A site built largely from loops poses an awkward chemical problem: proline rings and other nonpolar groups lie among charged side chains and exposed backbone, and a binder has to cover the former without stranding the latter away from water. Here that site belongs to the 2,3-bisphosphoglycerate-dependent phosphoglycerate mutase of Paenibacillus, and the binder is a 64-residue minibinder. All structures and effects on binding described here are computed predictions, not laboratory measurements.

Target sequence: MRTKLIFVRHAESTGPFVPELDRTRGLSERGQASLIRMGEMMGEVQIDHVVSSPYQRAMLTVQGLADARGLPVVCYDALRERQLHGSEYPLAGEEFHGAIQQSFEDKHFALPGGESFEEAQQRALPVIKQLLREHQGQTVVIGTHGNIMVMLLNAFDERYDYTFWRSTTMPDLYEAEFEGEQLMEVRRLWS

Starting binder sequence: MPNIIEIIELLVEALMEHGIDGLEARYAYYYPRIEDPSDKRTAKRVFKLLRYQAEAGSFGAEYL

The two are predicted to dock like this:
Amino acid sequence: MRTKLIFVRHAESTGPFVPELDRTRGLSERGQASLIRMGEMMGEVQIDHVVSSPYQRAMLTVQGLADARGLPVVCYDALRERQLHGSEYPLAGEEFHGAIQQSFEDKHFALPGGESFEEAQQRALPVIKQLLREHQGQTVVIGTHGNIMVMLLNAFDERYDYTFWRSTTMPDLYEAEFEGEQLMEVRRLWS
Amino acid sequence: MPNIIEIIELLVEALMEHGIDGLEARYAYYYPRIEDPSDKRTAKRVFKLLRYQAEAGSFGAEYL
């Protein structure tokens, strides 16, 4: 009996990144528009549960899927984005890209005030295992973020690495099929 | 007087609508008017962050 987890990277968010505003940072106009297409693509896909990061951009991205099916969105703080750096350690431009790349190359790497790959993966992975245990044979949509999504997939198959992260978009949807806690297949639904 | 979160939102708005010049002008207006020392430190840090990101041409939103 296979469980399906549909990982959803939130749609395009507004900029700029400011720690004090990040939790409530919403979707750009393009991000909002993409939700119409997401709803059309997912219109006949069976969804039994919708969970999400509590960050507004993730909740907004999956809210329409939940509403269309009469489902609540259940939030898990552990599904929030990987903390790349602390507020006192500013990043800009290529520094974001370089730090993300280094995180995938060295799972213990962390900038001041940030989480390492390993730390982020370890705090989020229990939620994934709980969902697999509680919802066997069902389909769960998981609203989340780019880094943490790939770090979670990496826990089950190391092919989900920096190159894979580079290939993802905002939004993006990956259907992962599991037998128990064993990953059997991943399909990209967004295109 | 706006609170610190509202001031930060106003700084972001100025940057997005008018670029670095707008950011700098709005910061120059609000910063000396902030009474709480902790809020002044926050406003200064956020101003530096926003200018740094704008000068680099990347705001981090395309990654996060």

The binder meets the target with helix 1, helix 3 and its C-terminal loop. Each design is made from, and compared with, the best sequence so far, called the parent sequence.

If E9F and R45L are applied to the binder, predicted binding drops sharply. In the parent sequence, Glu9 on helix 1 rests against target Leu21, while Arg45 on helix 3 forms salt bridges with target Glu20 and Glu88. Both charged side chains become nonpolar, and the binder can no longer be placed reliably. Neither substitution can be blamed alone, and both are dropped.

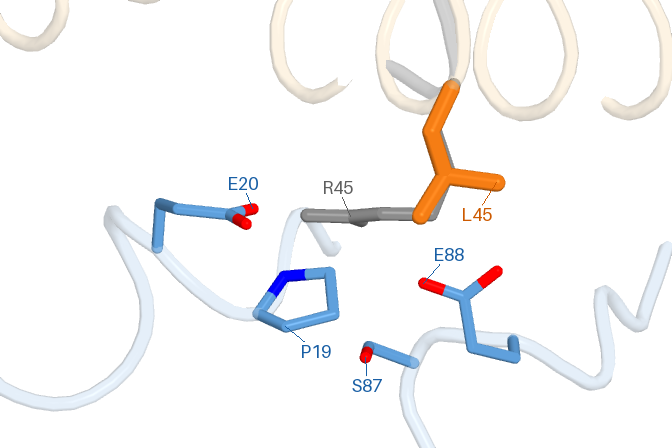
R45L, overlaid on the parent's pose near target Glu20, Ser87 and Glu88, with the old side chain gray, the new one orange and target residues blue. Dashes in these pictures mark polar contacts in a single prediction; the text goes by what most predictions agree on, which may be fewer bonds.

When E9R and L50H are introduced, the modelled complex is much weaker. Binder Leu50, on helix 3, normally lies against target Pro16 and Val18, and a polar imidazole may suit that nonpolar patch poorly. However, no dependable structure emerges, and the change at position 9, beside target Leu21, could also be responsible. The parent sequence stands.

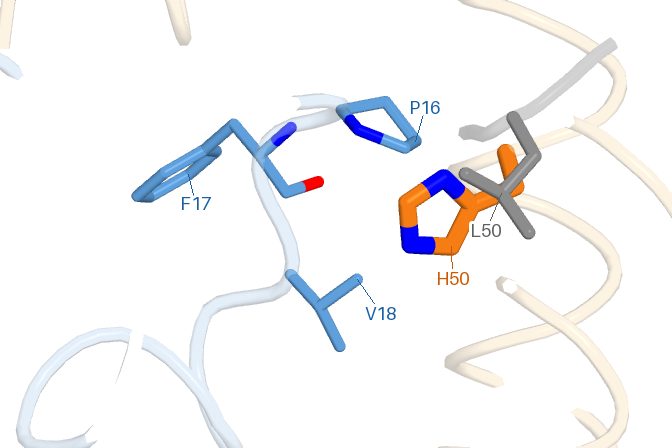
L50H beside target Pro16, Phe17 and Val18.

I8P renders the binder far less sticky toward the target in the prediction, and is discarded. Binder Ile8 contacts target Glu20 and Leu21 from helix 1, whereas the proline design finds no convincing position. Proline lacks the amide hydrogen that a helix needs, so the damage probably extends to the helix itself.

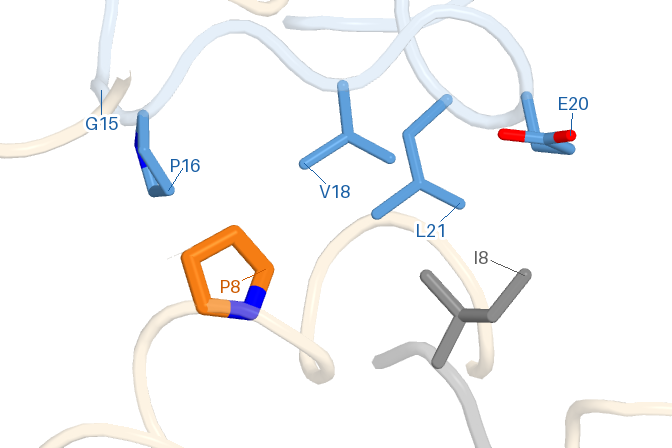
I8P, overlaid on the parent's pose near target Val18, Glu20 and Leu21.

The prediction for Q53E places it below the parent sequence, so glutamine stays. Binder Gln53, on helix 3, hydrogen bonds to the backbone of target Phe17 and touches target Ala92. Glutamate still bonds to that backbone, but leans on Phe17 instead of Ala92. Binder Ala56 and Ser58 lose contact with target Ala92 and Gly93, and binder Phe59 loses its backbone hydrogen bond to Phe17. A charge here seems to unsettle the neighbouring stretch of the binder.

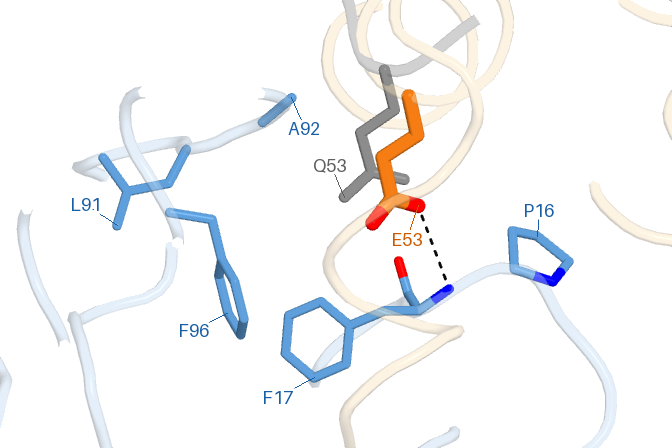
Q53E among target Pro16, Phe17, Leu91 and Ala92.

Together, F59L and E62A in the binder's terminal loop leave computed binding about as it is. Leucine still covers target Pro16, although the backbone bond to target Phe17 disappears. Glu62 only grazes target Arg9 and Met170, so alanine gives up little. Elsewhere, binder Ile5 gains contact with target Glu20 while helix 3 loses some packing on target Pro90 and Ala92. The pair is not adopted.

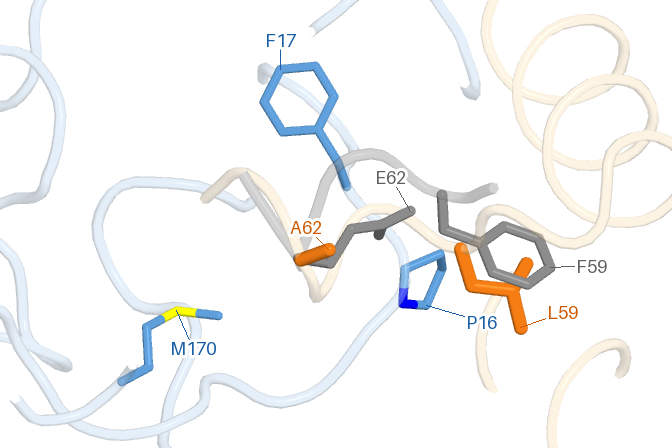
F59L and E62A with target Pro16, Phe17 and Met170.

The predicted consequence of V12I is greatly weakened binding. Binder Val12, on helix 1, sits against target Pro16, and with isoleucine the complex has no trustworthy arrangement. The substitution adds just a methylene group, which suggests a close fit with no spare room. Valine is retained.

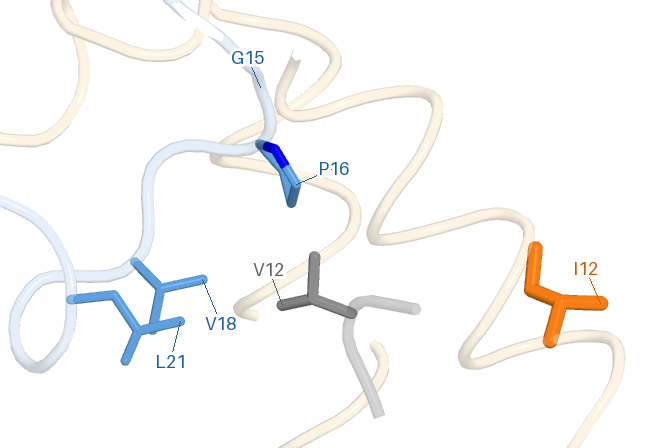
V12I, overlaid on the parent's pose near target Gly15, Pro16, Val18 and Leu21.

If E62P and Y63K are applied, binding is expected to stay roughly flat. Binder Tyr63 nestles against target Phe96, His97, Ile100 and Trp165; lysine gives this up and makes a backbone hydrogen bond to target Arg9. The new proline only brushes the target. Binder Leu64 gains contact with target Glu81, while binder Leu49 and Tyr52 lose packing around target Pro90. The aromatic contacts appear dispensable in this pairing, or else the gains offset them. The parent sequence is unchanged.

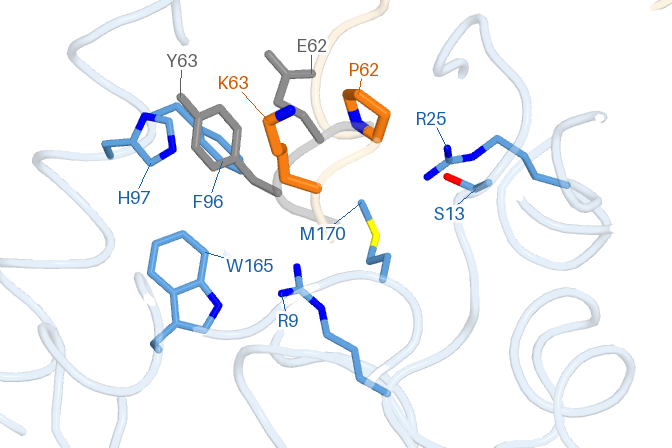
Y63K and E62P with target Arg9, Phe96, His97, Trp165 and Met170.

When F59Y is introduced, the predicted complex is tighter, and this design becomes the parent sequence. Like phenylalanine, the loop tyrosine covers target Pro16 and pairs its backbone with that of target Phe17. Next door, binder Ser58 gains a hydrogen bond to the backbone of target Gly93, although binder Arg45 loses its salt bridge to target Glu88, and binder Gln53 and Ala56 leave target Ala92. The added hydroxyl has no evident partner, so the contacts do not fully explain the gain; the loop may simply settle better.

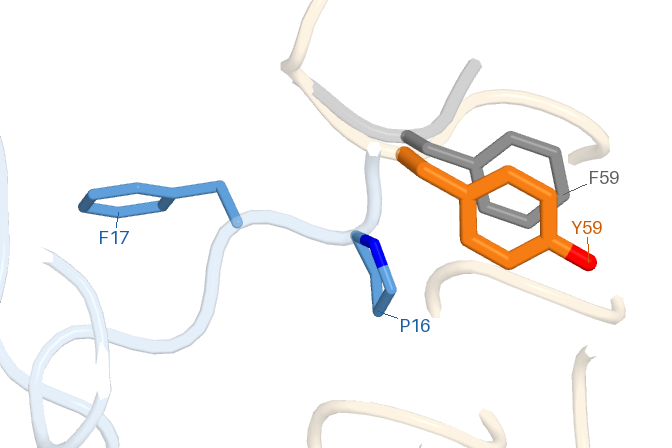
F59Y beside target Pro16 and Phe17.

I5R with L49D makes the binder less sticky in the model, and neither is kept. On helix 1, Ile5 hardly reaches the target, whereas arginine hydrogen bonds to target Thr24 and the Glu20 backbone and lies against Leu21. On helix 3, Leu49 contacts target Val18, Ser87 and Pro90, whereas aspartate only skims Pro90 and Leu91. The bond from binder Ser58 to target Gly93 also goes. Since position 5 gains contacts, a carboxylate on a largely nonpolar patch is the likelier cause, though it is not tested alone.

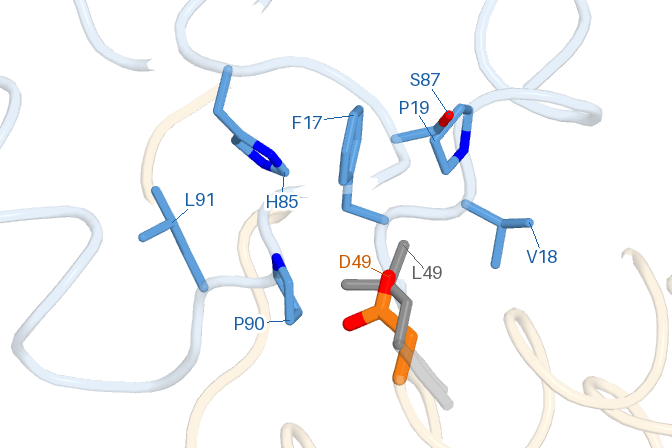
L49D near target Val18, Ser87, Pro90 and Leu91.

In predicted binding, the design with I5T and S58N falls below the parent sequence and is set aside. Threonine at position 5 remains at the fringe, near target Leu21. Asparagine at loop position 58 touches target Gly93 but lacks serine's hydrogen bond to its backbone. That loss may contribute, despite a new contact between binder Val46 and target Glu20, but the two substitutions cannot be separated.

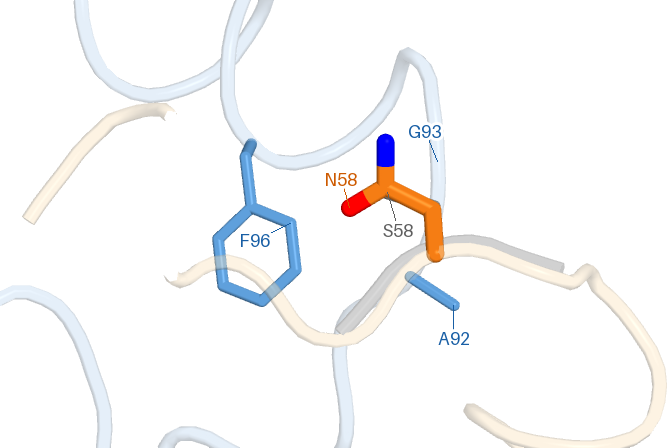
S58N beside target Ala92, Gly93 and Phe96.

R45K and E62F in the binder greatly weaken computed binding. Arg45 makes a salt bridge with target Glu20 and a hydrogen bond to target Ser87; lysine keeps the charge but makes neither, merely resting against Ser87 and Glu88. Phenylalanine at position 62 gains contact with target Glu12 and Met170, while binder Leu64 loses a backbone hydrogen bond to target Arg25. Either the missing guanidinium group or a loop displaced by the bulky ring could be the cause. Both substitutions are dropped.

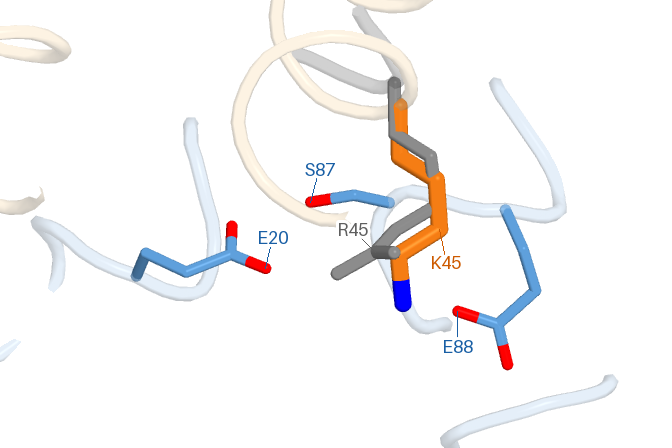
R45K with target Glu20, Ser87 and Glu88.

The consequence of L50E with Y63W is a large loss of predicted binding, so the parent sequence stays. Binder Leu50 covers target Pro16 and Val18, and binder Tyr63 lies against target Phe96, His97 and Trp165, but the new design yields no reliable complex to compare. Position 63 has already tolerated lysine, and both designs with a polar residue at position 50 fare badly. This points tentatively to L50E, although tryptophan could also be too large.

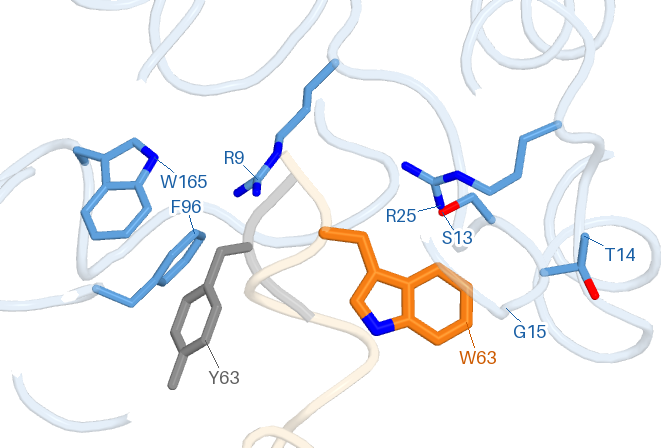
Y63W near target Arg9, Arg25, Phe96 and Trp165.

If Q53V and L64W are applied, modelled binding falls steeply, and the binder's placement becomes uncertain. Valine cannot reproduce the side-chain hydrogen bond from Gln53 to the target Phe17 backbone. Leu64, the binder's last residue, fits against target Phe17 and Phe96 while its backbone bonds to target His10, Arg25 and Arg57, an arrangement that an indole might crowd. Either change could account for the loss, and neither is carried forward.

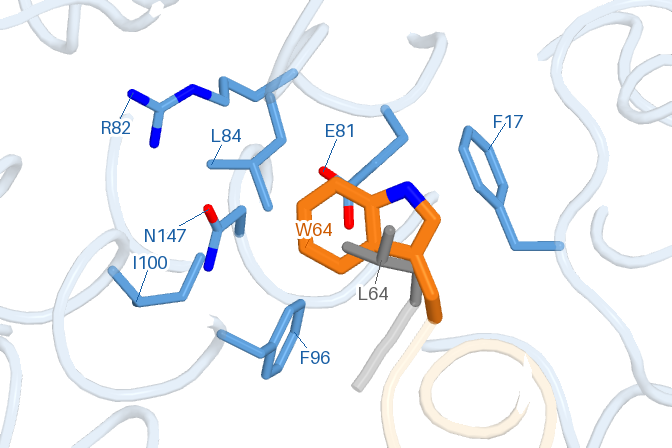
L64W among target Phe17, Glu81, Phe96, Ile100 and Asn147.

When I8L and Y52K are introduced, the complex is predicted to be tighter, and both join F59Y in the parent sequence. Leucine at position 8 keeps the contacts with target Glu20 and Leu21. On helix 3, Tyr52 originally lies along target Pro90 to Ala92 and hydrogen bonds to Glu95. Lysine still touches Pro90 and Ala92, but forms a salt bridge with Glu95 and a hydrogen bond to the Pro90 backbone. Binder Ile5 and Tyr63 gain packing, while binder Leu49 loses some and Ser58 loses its bond to target Gly93. The charge pairing is a plausible source of the gain, but leucine, which favors helices, may share the credit.

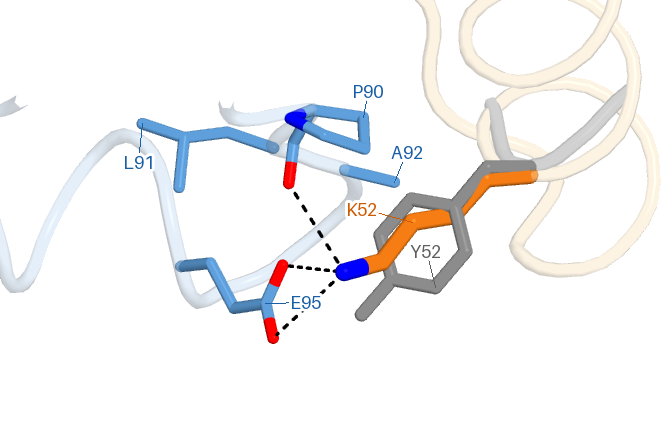
Y52K with target Pro90, Leu91, Ala92 and Glu95.

R45H and L49E, both on helix 3, leave the binder much less sticky in the prediction and are rejected. Arg45 now lies along target Ser87 and Glu88, whereas histidine scarcely reaches Ser87. Leu49 touches target Pro90, whereas glutamate finds no stable contact. Binder Lys52 also loses its packing and hydrogen bond at Pro90. Like the earlier aspartate design, this suggests that an acid suits position 49 poorly, though histidine may add to the loss.

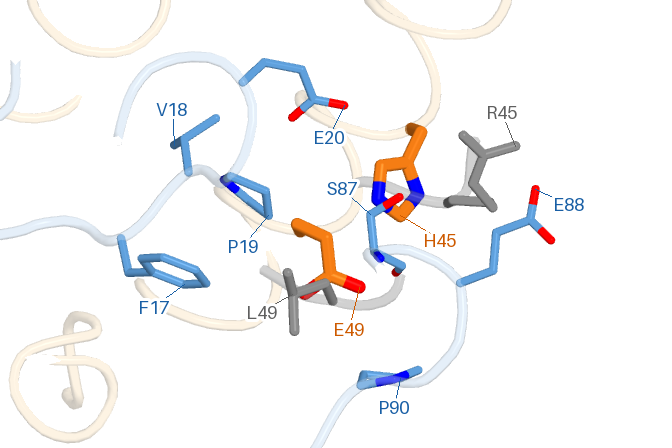
L49E and R45H near target Val18, Glu20, Ser87, Glu88 and Pro90.

The prediction for R45E with K52R places it about level with the parent sequence, which is retained. Arginine at position 52 preserves the salt bridge to target Glu95 and the bond to the Pro90 backbone, though not the Ala92 contact. Glutamate at position 45 still lies against target Ser87 and Glu88, despite the like charge on Glu88. Unless K52R masks a penalty, position 45 does not seem to need a positive charge in this background.

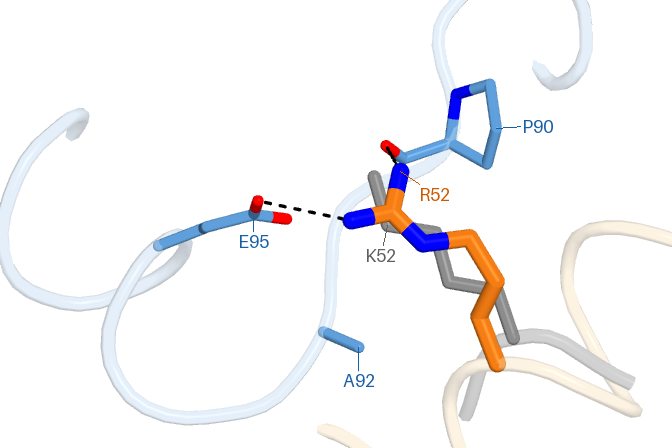
K52R beside target Pro90, Ala92 and Glu95.

The best design overall carries I8L, Y52K and F59Y. It is predicted to bind far better than the starting sequence, and its interface is modelled with confidence.

Final binder sequence: MPNIIEILELLVEALMEHGIDGLEARYAYYYPRIEDPSDKRTAKRVFKLLRKQAEAGSYGAEYL

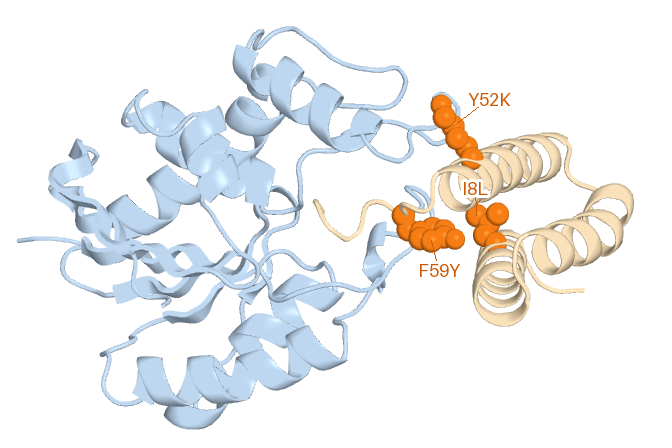
The whole final complex, with the target pale blue, the binder pale orange and the side chains changed by I8L, Y52K and F59Y as orange spheres.

The predictions favor a binder that covers target Pro16, Val18 and Leu21 with closely fitting nonpolar side chains, notably Leu8, Val12 and Leu50, together with tyrosine at position 59. Neutral Gln53 and the Tyr59 backbone supply hydrogen bonds to the backbone of target Phe17. Near target Pro90 and Glu95, they favor leucine at binder position 49 and a long, positive side chain at 52. Binder Leu64 holds the tail against target Phe17, with its backbone bonded to target His10, Arg25 and Arg57. Binder positions 45, 62 and 63 accept some changes, although each also appears in a much poorer design.

The clearest things to avoid are proline at position 8, the extra bulk of isoleucine at 12 and glutamate at 53, each of which lowers predicted binding on its own. With less certainty, because the evidence comes from paired substitutions, the predictions also disfavor replacing Glu9, acids at 49, polar residues at 50 and large aromatic rings at 62 or 64.